Scientist: An alanine, the middle one of three in a row, lies on a helix of our target, a SnoaL-like domain-containing protein from Ectothiorhodospiraceae.

The target sequence is: MCYLLSKLPAAKRLTSRKSQPDGALMKHTEQFLREFNEAWAREDAAAILAAVTDDIRFRMANEAGVGSKEDFAKVLNDMQGSGNTFELAIDRVIVGDGQAAVNGEMRMTDTSGQKKIYAFCDIYTLRGDKISEMMAYVMEKAAS

The starting nanobody, numbered sequentially rather than by an antibody scheme, is: EVQLVESGGGLVQAGGSLRLSCVASGITISNNSMAWYRQPPGNERDWVATIAGDTTAYADSVKGRFTVSRDNAKNTLYLQMNSLEPEDTATYYCWDGFNKIWGQGTLVTVSS

Structure prediction before any mutation:
Amino acid sequence: MCYLLSKLPAAKRLTSRKSQPDGALMKHTEQFLREFNEAWAREDAAAILAAVTDDIRFRMANEAGVGSKEDFAKVLNDMQGSGNTFELAIDRVIVGDGQAAVNGEMRMTDTSGQKKIYAFCDIYTLRGDKISEMMAYVMEKAAS
Amino acid sequence: EVQLVESGGGLVQAGGSLRLSCVASGITISNNSMAWYRQPPGNERDWVATIAGDTTAYADSVKGRFTVSRDNAKNTLYLQMNSLEPEDTATYYCWDGFNKIWGQGTLVTVSS
């Protein structure tokens, strides 16, 4: 659920202003989350695993999840042999106190050249400089 | 041409140690996410350890016994394996997550 997105005020473009308190921290966290999502798009399981805690709780919203890094690594195993390609377009990165959300679209092209577009919204809990919880809301967009 | 070549595998008694090496050629791995995987006989390939930047991560089954590291000057990834158990018997593979390249593997056999 992207409830946290609705609680945050619309952000002005702060990168063109004098720095504010916490501006450097929010920019660092935003960059971390953008890089994390790019790792998913290029199917870089090693980078994904480096970015999460040992007790990572990962769940797709419509499935049972996993609660260890070893089990999470097994979820990621299919990425390395799929043959699919993914293109990522991030709409928003919203950073709260110990939590964050990223939404956007992921375009998948399978080995036959067939394309699908997924809208996503991921909710994160952060602990230190790593992700301790990730809940992914993914919805296939209707064909035109 | 880009290659990853693993070495250092072999036969070792339970409780022993081995150090695996993965030498990269044709690329520089210093900024890449790199990992070790292993494939036990008759099983699927399982994640073992990851290094990305200064961050490392380990599967629960190897945490505290294995250490992943790299030497950027030698363009080499390492896996130090201590307190080996028979369940660690597998072919170990080096993986470059940025370039999506596997090595050919090195066999580790741990006897009781």
């Amino acid at each position: 659920m992207c409830y946290l997105l609705s609680k945050l005020p619309a952000a002005k473009r702060l990168t063109s202003r004098k720095s504010q308190p916490d501006g450097a921290l929010m920019k660092h966290t935003e960059q971390f989350l953008r890089e994390f999502n790019e790792a998913w798009a290029r199917e870089d399981a090693a980078a994904i695993l480096a970015a999460v805690t040992d007790d990572i709780r990962f769940r797709m919203a419509n499935e049972a999840g996993v609660g260890s890094k070893e089990d999470f690594a097994k979820v990621l195993n299919d990425m390395q042999g799929s043959g699919n390609t993914f293109e990522l377009a991030i709409d928003r990165v919203i950073v709260g106190d110990g939590q964050a959300a990223v939404n956007g679209e992921m375009r998948m092209t399978d080995t036959s050249g067939q394309k699908k577009i997924y809208a996503f919204c991921d909710i994160y809990t952060l602990r230190g400089d790593k992700i301790s919880e990730m809940m992914a809301y993914v919805m296939e967009k209707a064909a035109s | 041409e880009v290659q990853l070549v693993e070495s250092g595998g072999g036969l070792v008694q339970a409780g022993g140690s081995l150090r695996l090496s993965c030498v990269a050629s044709g690329i520089t791995i210093s900024n890449n996410s790199m990992a070790w995987y292993r494939q036990p006989p008759g099983n699927e390939r399982d994640w073992v350890a990851t290094i990305a930047g200064d961050t490392t991560a380990y599967a629960d089954s190897v945490k505290g016994r294995f250490t992943v590291s790299r030497d950027n000057a030698k363009n080499t990834l390492y896996l130090q394996m201590n307190s080996l158990e028979p369940e660690d018997t597998a072919t170990y593979y080096c993986w470059d997550g940025f370039n999506k390249i596997w090595g050919q593997g090195t066999l580790v056999t741990v006897s009781s």

What does A52V, in the binder's CDR2, do?

Colleague: Every structure and binding outcome here comes from a modelled interface, with nothing measured. The starting design has no reliable pose, so its Ala52 has no contacts to describe. The mutant is predicted to bind more tightly and becomes the parent sequence. Val52 rests against target Ala50, probably supplying nonpolar surface that alanine lacks.

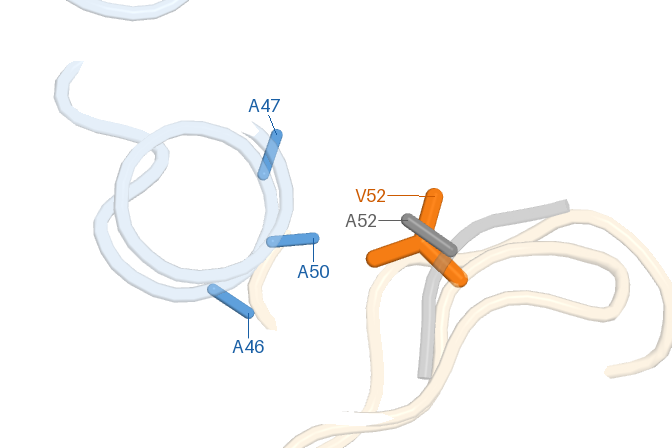
A52V beside target Ala46, Ala47 and Ala50, with the old side chain gray, the new one orange and target residues blue. Here and below, any dashes link polar atoms that lie close in one sampled model; the text goes by what most predictions agree on, which may be fewer bonds.

Scientist: What about T55N+A57N+G97L?

Colleague: Binder Thr55 grazes target Ala50 and Lys130, Ala57 meets target Lys69, and Gly97 brushes target Asp44. Predicted affinity is far lower, so the parent sequence stays. No dependable pose remains to show which mutation is responsible.

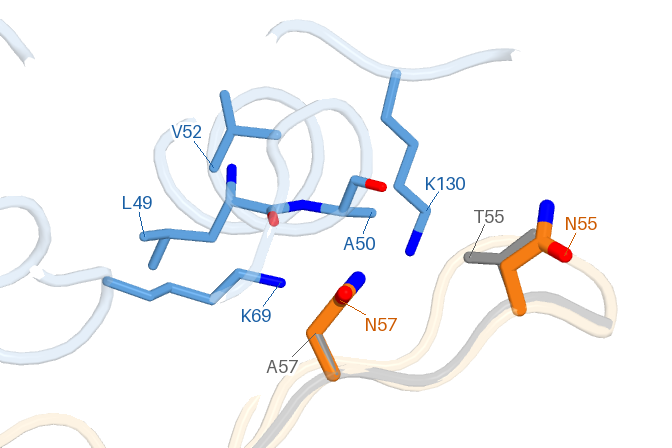
T55N+A57N laid onto the parent's pose, near target Leu49, Ala50, Val52, Lys69 and Lys130.

Scientist: And A35M+A59M?

Colleague: Ala35 in CDR1 just reaches target Ala46, while Ala59 in CDR2 lies against target Glu70. The modelled interaction gets stronger, and both carry forward. Met35 covers target Ala45 and Ala46, and Met59 keeps the Glu70 contact. Binder Val52 gains Ala46, and binder Lys100 trades its salt bridge with target Glu43 for a hydrogen bond to that residue's backbone. Binder Arg45 and Ala57 lose target Asn77 and Lys69, respectively. Methionine may fill space over the small alanines, though neither mutation is isolated.

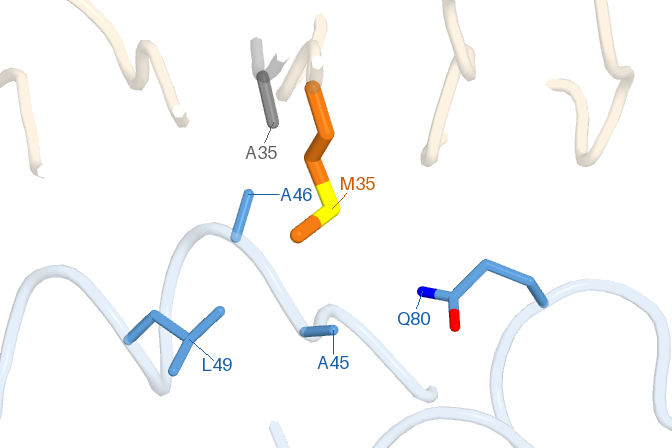
A35M with target Ala45, Ala46, Leu49 and Gln80.

Scientist: How does T50V+M59A fare?

Colleague: In CDR2, Thr50 sits on target Ala46 and Met59 on target Glu70. The pair is expected to reduce affinity and is dropped. Both contacts persist, and binder Trp47 and Ala57 even gain packing on target Glu70 and Lys69, so the contacts don't explain it.

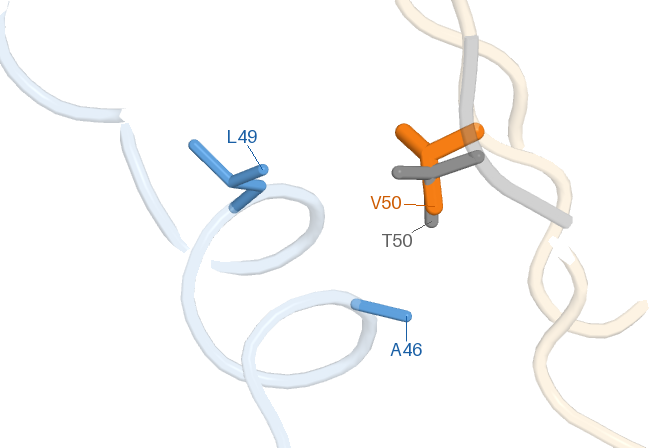
T50V with target Ala46 and Leu49.

Scientist: What happens with F98P?

Colleague: Phe98, in CDR3, has no lasting target contact. This mutant is predicted to bind more weakly and isn't kept. Pro98 makes no steady contact either, but binder Lys100 loses its bond to the target's Glu43 backbone. Proline restricts the backbone and may shift the loop, at a cost in this sequence.

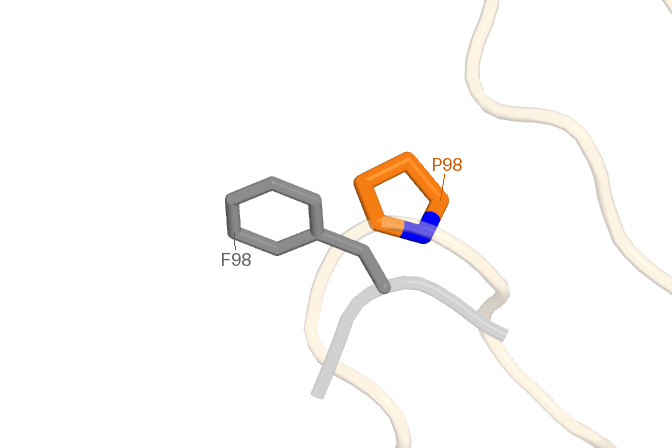
F98P, with no target residue close enough to draw.

Scientist: And G53R+M59A+F98P?

Colleague: Of these binder residues, only Met59 steadily touches the target, at Glu70. Predicted affinity is about unchanged, and the parent sequence stands. Ala59 keeps that contact, and binder Ser61 gains hydrogen bonds to Glu70, perhaps offsetting the same Lys100 bond being lost again.

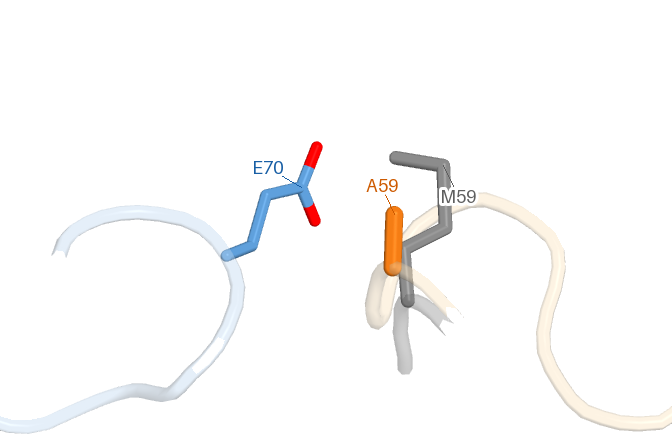
M59A with target Glu70.

Scientist: What of S33N+T50G+K100F?

Colleague: Ser33 in CDR1 hydrogen-bonds to target Asp44, Thr50 contacts target Ala46, and Lys100 in CDR3 bonds to the backbone of target Arg42 and Glu43. The modelled interaction gets much weaker, with no credible pose, and the mutant is discarded. Phenylalanine's side chain cannot donate hydrogen bonds and glycine offers little packing, so several losses may combine.

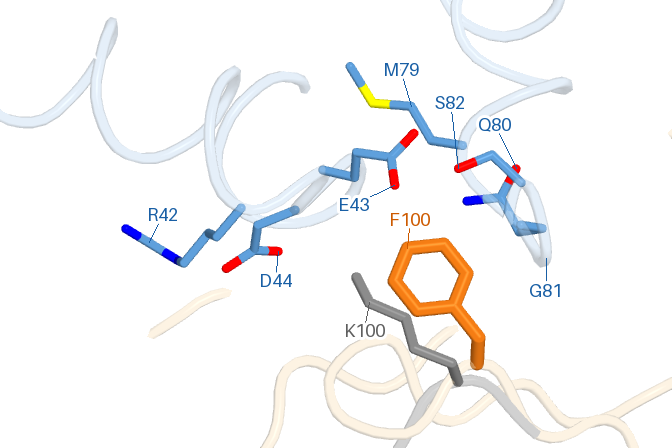
K100F laid onto the parent's pose, with target residues including Arg42, Glu43, Asp44 and Gln80.

Scientist: What does K100E do alone?

Colleague: It replaces that same lysine, bonded to the target's Arg42 and Glu43 backbone. It is expected to reduce affinity sharply and is left behind. The pose becomes uncertain. Glutamate cannot donate to backbone carbonyls, and target Glu43 and Asp44 probably repel it.

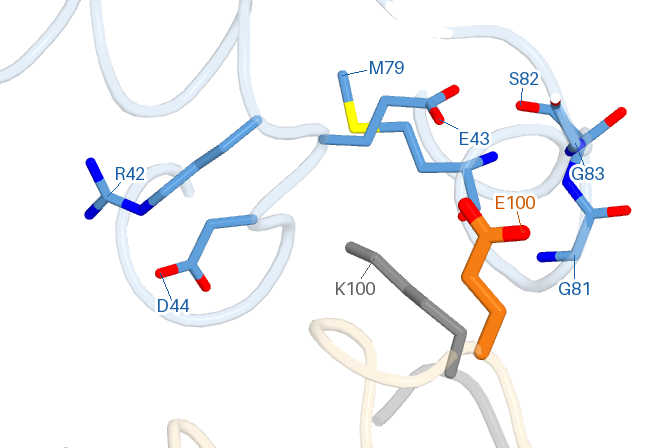
K100E laid onto the parent's pose, with target residues including Arg42, Glu43 and Asp44.

Scientist: How about V52F+G53R+M59A?

Colleague: In CDR2, Val52 touches target Ala46, Gly53 has no steady partner, and Met59 meets target Glu70. Predicted affinity is higher, making this the parent sequence. Phe52 lies over target Ala47 and Ala50, Arg53 skims target Glu35, and Ala59 retains Glu70. Binder Trp47 gains packing on Glu70, and binder Thr55 on Ala50. A flat ring plausibly suits the alanine patch, but the three mutations share the credit.

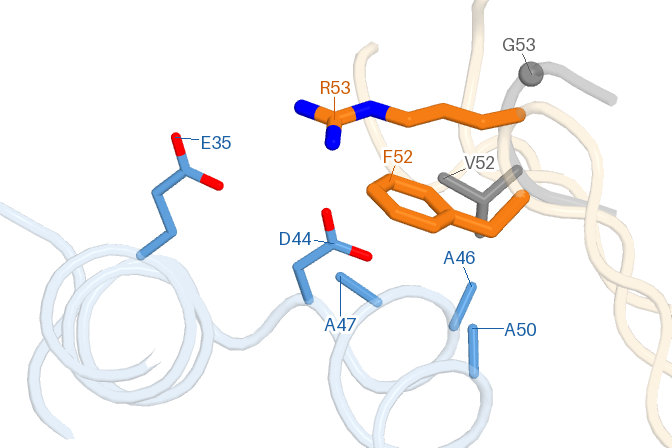
V52F+G53R with target Glu35, Asp44, Ala46, Ala47 and Ala50.

Scientist: And N31D+T50V+F98P?

Colleague: Binder Asn31, in CDR1, and Phe98 lack stable contacts, while Thr50 rests on target Ala46. The mutant is predicted to bind far more weakly and is set aside. Val50 keeps Ala46 and Pro98 grazes target Asp44, but binder Tyr37 loses packing on target Gln80, and Lys100 its bond to target Glu43. Those indirect losses may contribute.

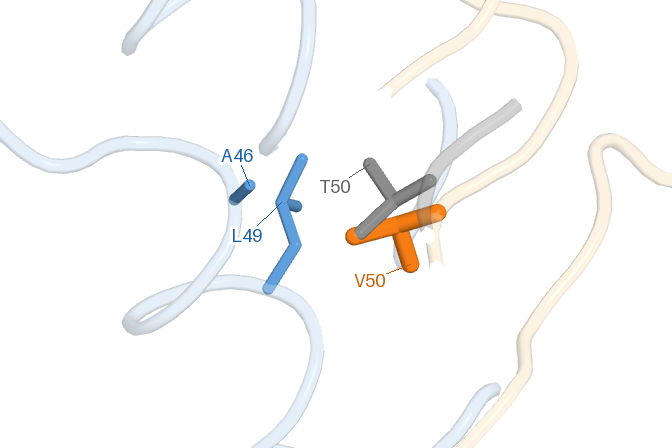
T50V beside target Ala46 and Leu49.

Scientist: What comes of S33K+T50G+W95G?

Colleague: Ser33 bonds to target Asp44, Thr50 meets target Ala46, and Trp95 in CDR3 leans on target Gln80. Predicted affinity is much lower, so none is retained. No convincing pose emerges. The glycines probably leave gaps, and lysine may be too long for serine's place despite its complementary charge.

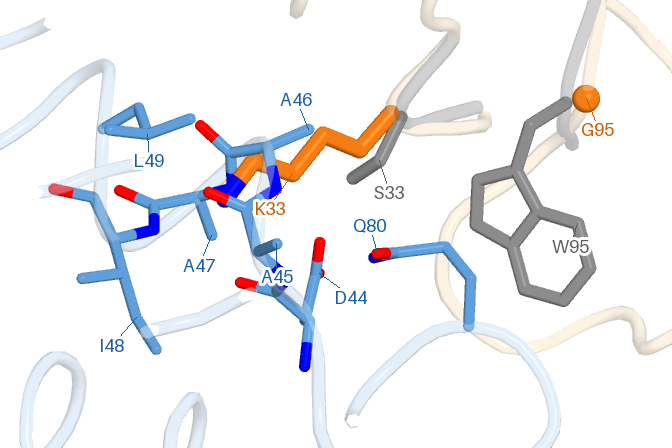
S33K+W95G laid onto the parent's pose, near target Asp44 through Leu49 and Gln80.

Scientist: What about N31D by itself?

Colleague: Binder Asn31 has no regular partner on the target. The modelled interaction gets weaker, leaving the parent sequence in place. Asp31 has no partner either, so contacts offer no explanation. Longer-range repulsion from the site's acidic residues is one possibility.

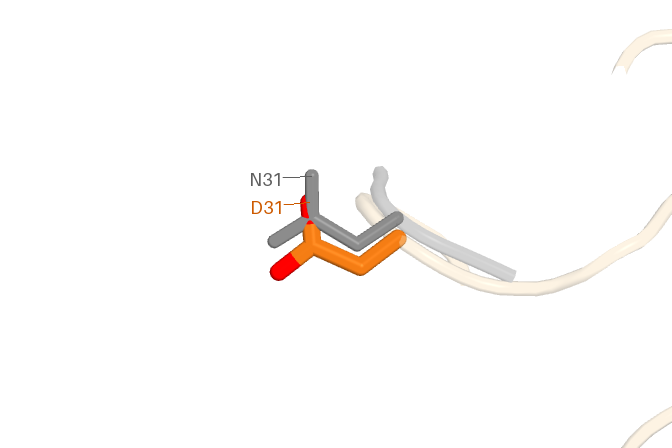
N31D, with no target residue near enough to show.

Scientist: And N32D+T56R+F98P?

Colleague: Asn32, Thr56 and Phe98, one in each CDR, all lack steady target contacts. This combination is expected to enhance affinity and becomes the parent sequence. The replacements make no steady contacts, and binder Lys100 loses its bond to target Glu43, so the gain is unexplained. A mutation that is unfavorable alone, like F98P, can still belong to a favorable set.

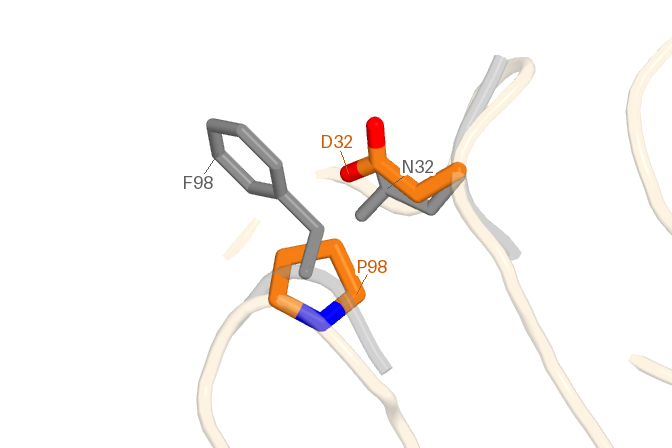
N32D+F98P, with no target residue within drawing range.

Scientist: What does T50V do on its own?

Colleague: Binder Thr50 still sits against target Ala46. Predicted affinity is lower, and threonine stays. Val50 keeps the contact and binder Lys100 gains a salt bridge to target Glu43, but binder Tyr37 loses packing on target Gln80, and Ser61 a hydrogen bond to target Glu70. Valine has nearly threonine's shape, which suggests that the hydroxyl helps position the binder.

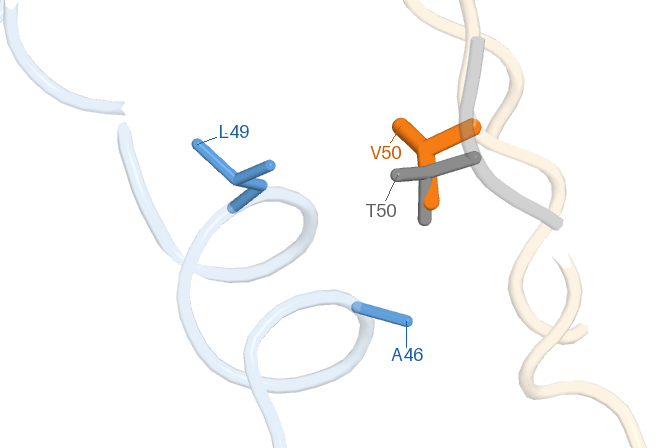
T50V near target Ala46 and Leu49.

Scientist: And together, as N31D+T50V?

Colleague: Binder Asn31 has no lasting contact, and Thr50 has target Ala46. The pair is predicted to bind more weakly and isn't adopted. Val50 holds Ala46 and the Lys100 salt bridge appears again, but binder Ser61 loses its hydrogen bonds to target Glu70, possibly reflecting a shifted fit.

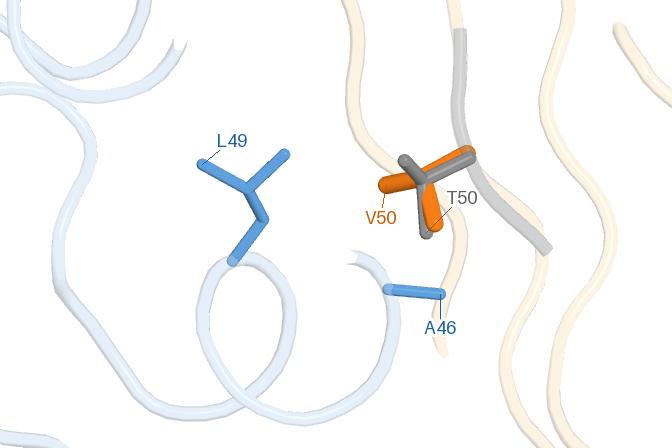
T50V shown with target Ala46 and Leu49.

Scientist: How does T28D+N31D do?

Colleague: Neither Thr28 nor Asn31, both in CDR1, steadily touches the target. The modelled interaction gets far weaker, and the parent sequence is kept. The aspartates find no partners. Binder Arg53 and Lys100 gain salt bridges to target Glu35 and Glu43, yet binder Phe52 loses target Ala46, and Ser61 its bonds to target Glu70. The added negative charge may disturb the fit more than the bridges help.

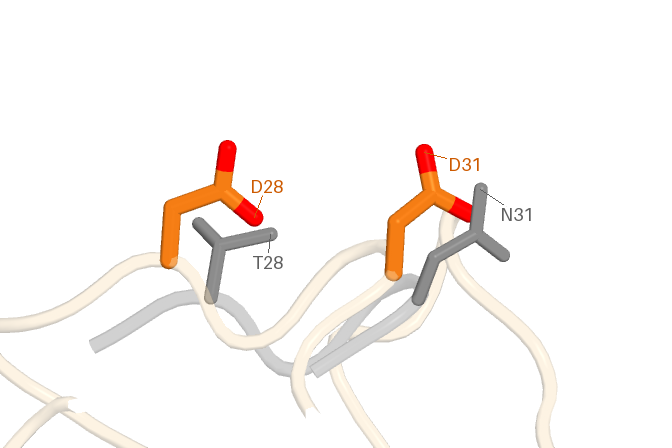
T28D+N31D, with no target residue close enough to appear.

Scientist: Which design is best overall?

Colleague: The one carrying N32D+A35M+A52F+G53R+T56R+F98P relative to the start. Its predicted affinity is far higher than the starting design's, and its interface is modelled with confidence.

Its sequence is: EVQLVESGGGLVQAGGSLRLSCVASGITISNDSMMWYRQPPGNERDWVATIFRDTRAYADSVKGRFTVSRDNAKNTLYLQMNSLEPEDTATYYCWDGPNKIWGQGTLVTVSS

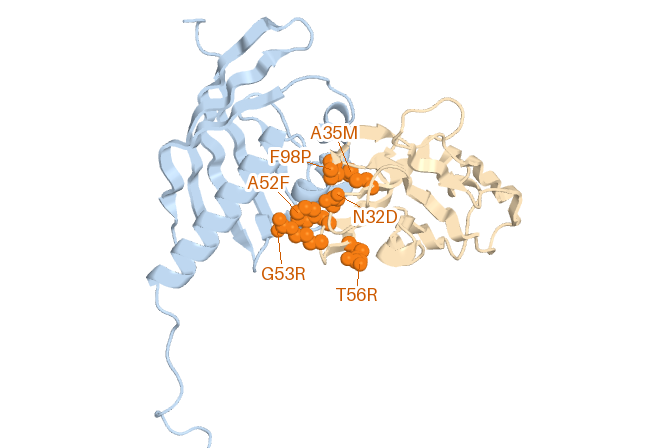
The final complex, with the target pale blue, the binder pale orange and side chains that differ from the start as orange spheres.

Scientist: So what does this target want from a binder?

Colleague: The predictions favor nonpolar cover for target Ala45, Ala46, Ala47 and Ala50: a flexible methionine at binder position 35, an aromatic ring at 52, and threonine rather than valine at 50. The binder's aromatic Tyr37, Trp95 and Trp102 gather around target Gln80, while its Trp47 spans target Leu49, Lys69, Glu70 and Ala73.

They also favor hydrogen-bond donors: binder Ser33 for target Asp44, Ser61 for target Glu70, and Lys100 for the target's Arg42 backbone. Binder Lys63 adds a salt bridge to target Asp54. Of these interface positions, only 50, 52 and 100 are mutated singly, so the other preferences are less certain.

The predictions argue against acidic side chains at binder positions 31 and 100, though Asp32 is accommodated, and against combinations that strip packing residues down to glycine. An extra salt bridge does not ensure higher predicted affinity when packing and hydrogen bonds are lost elsewhere.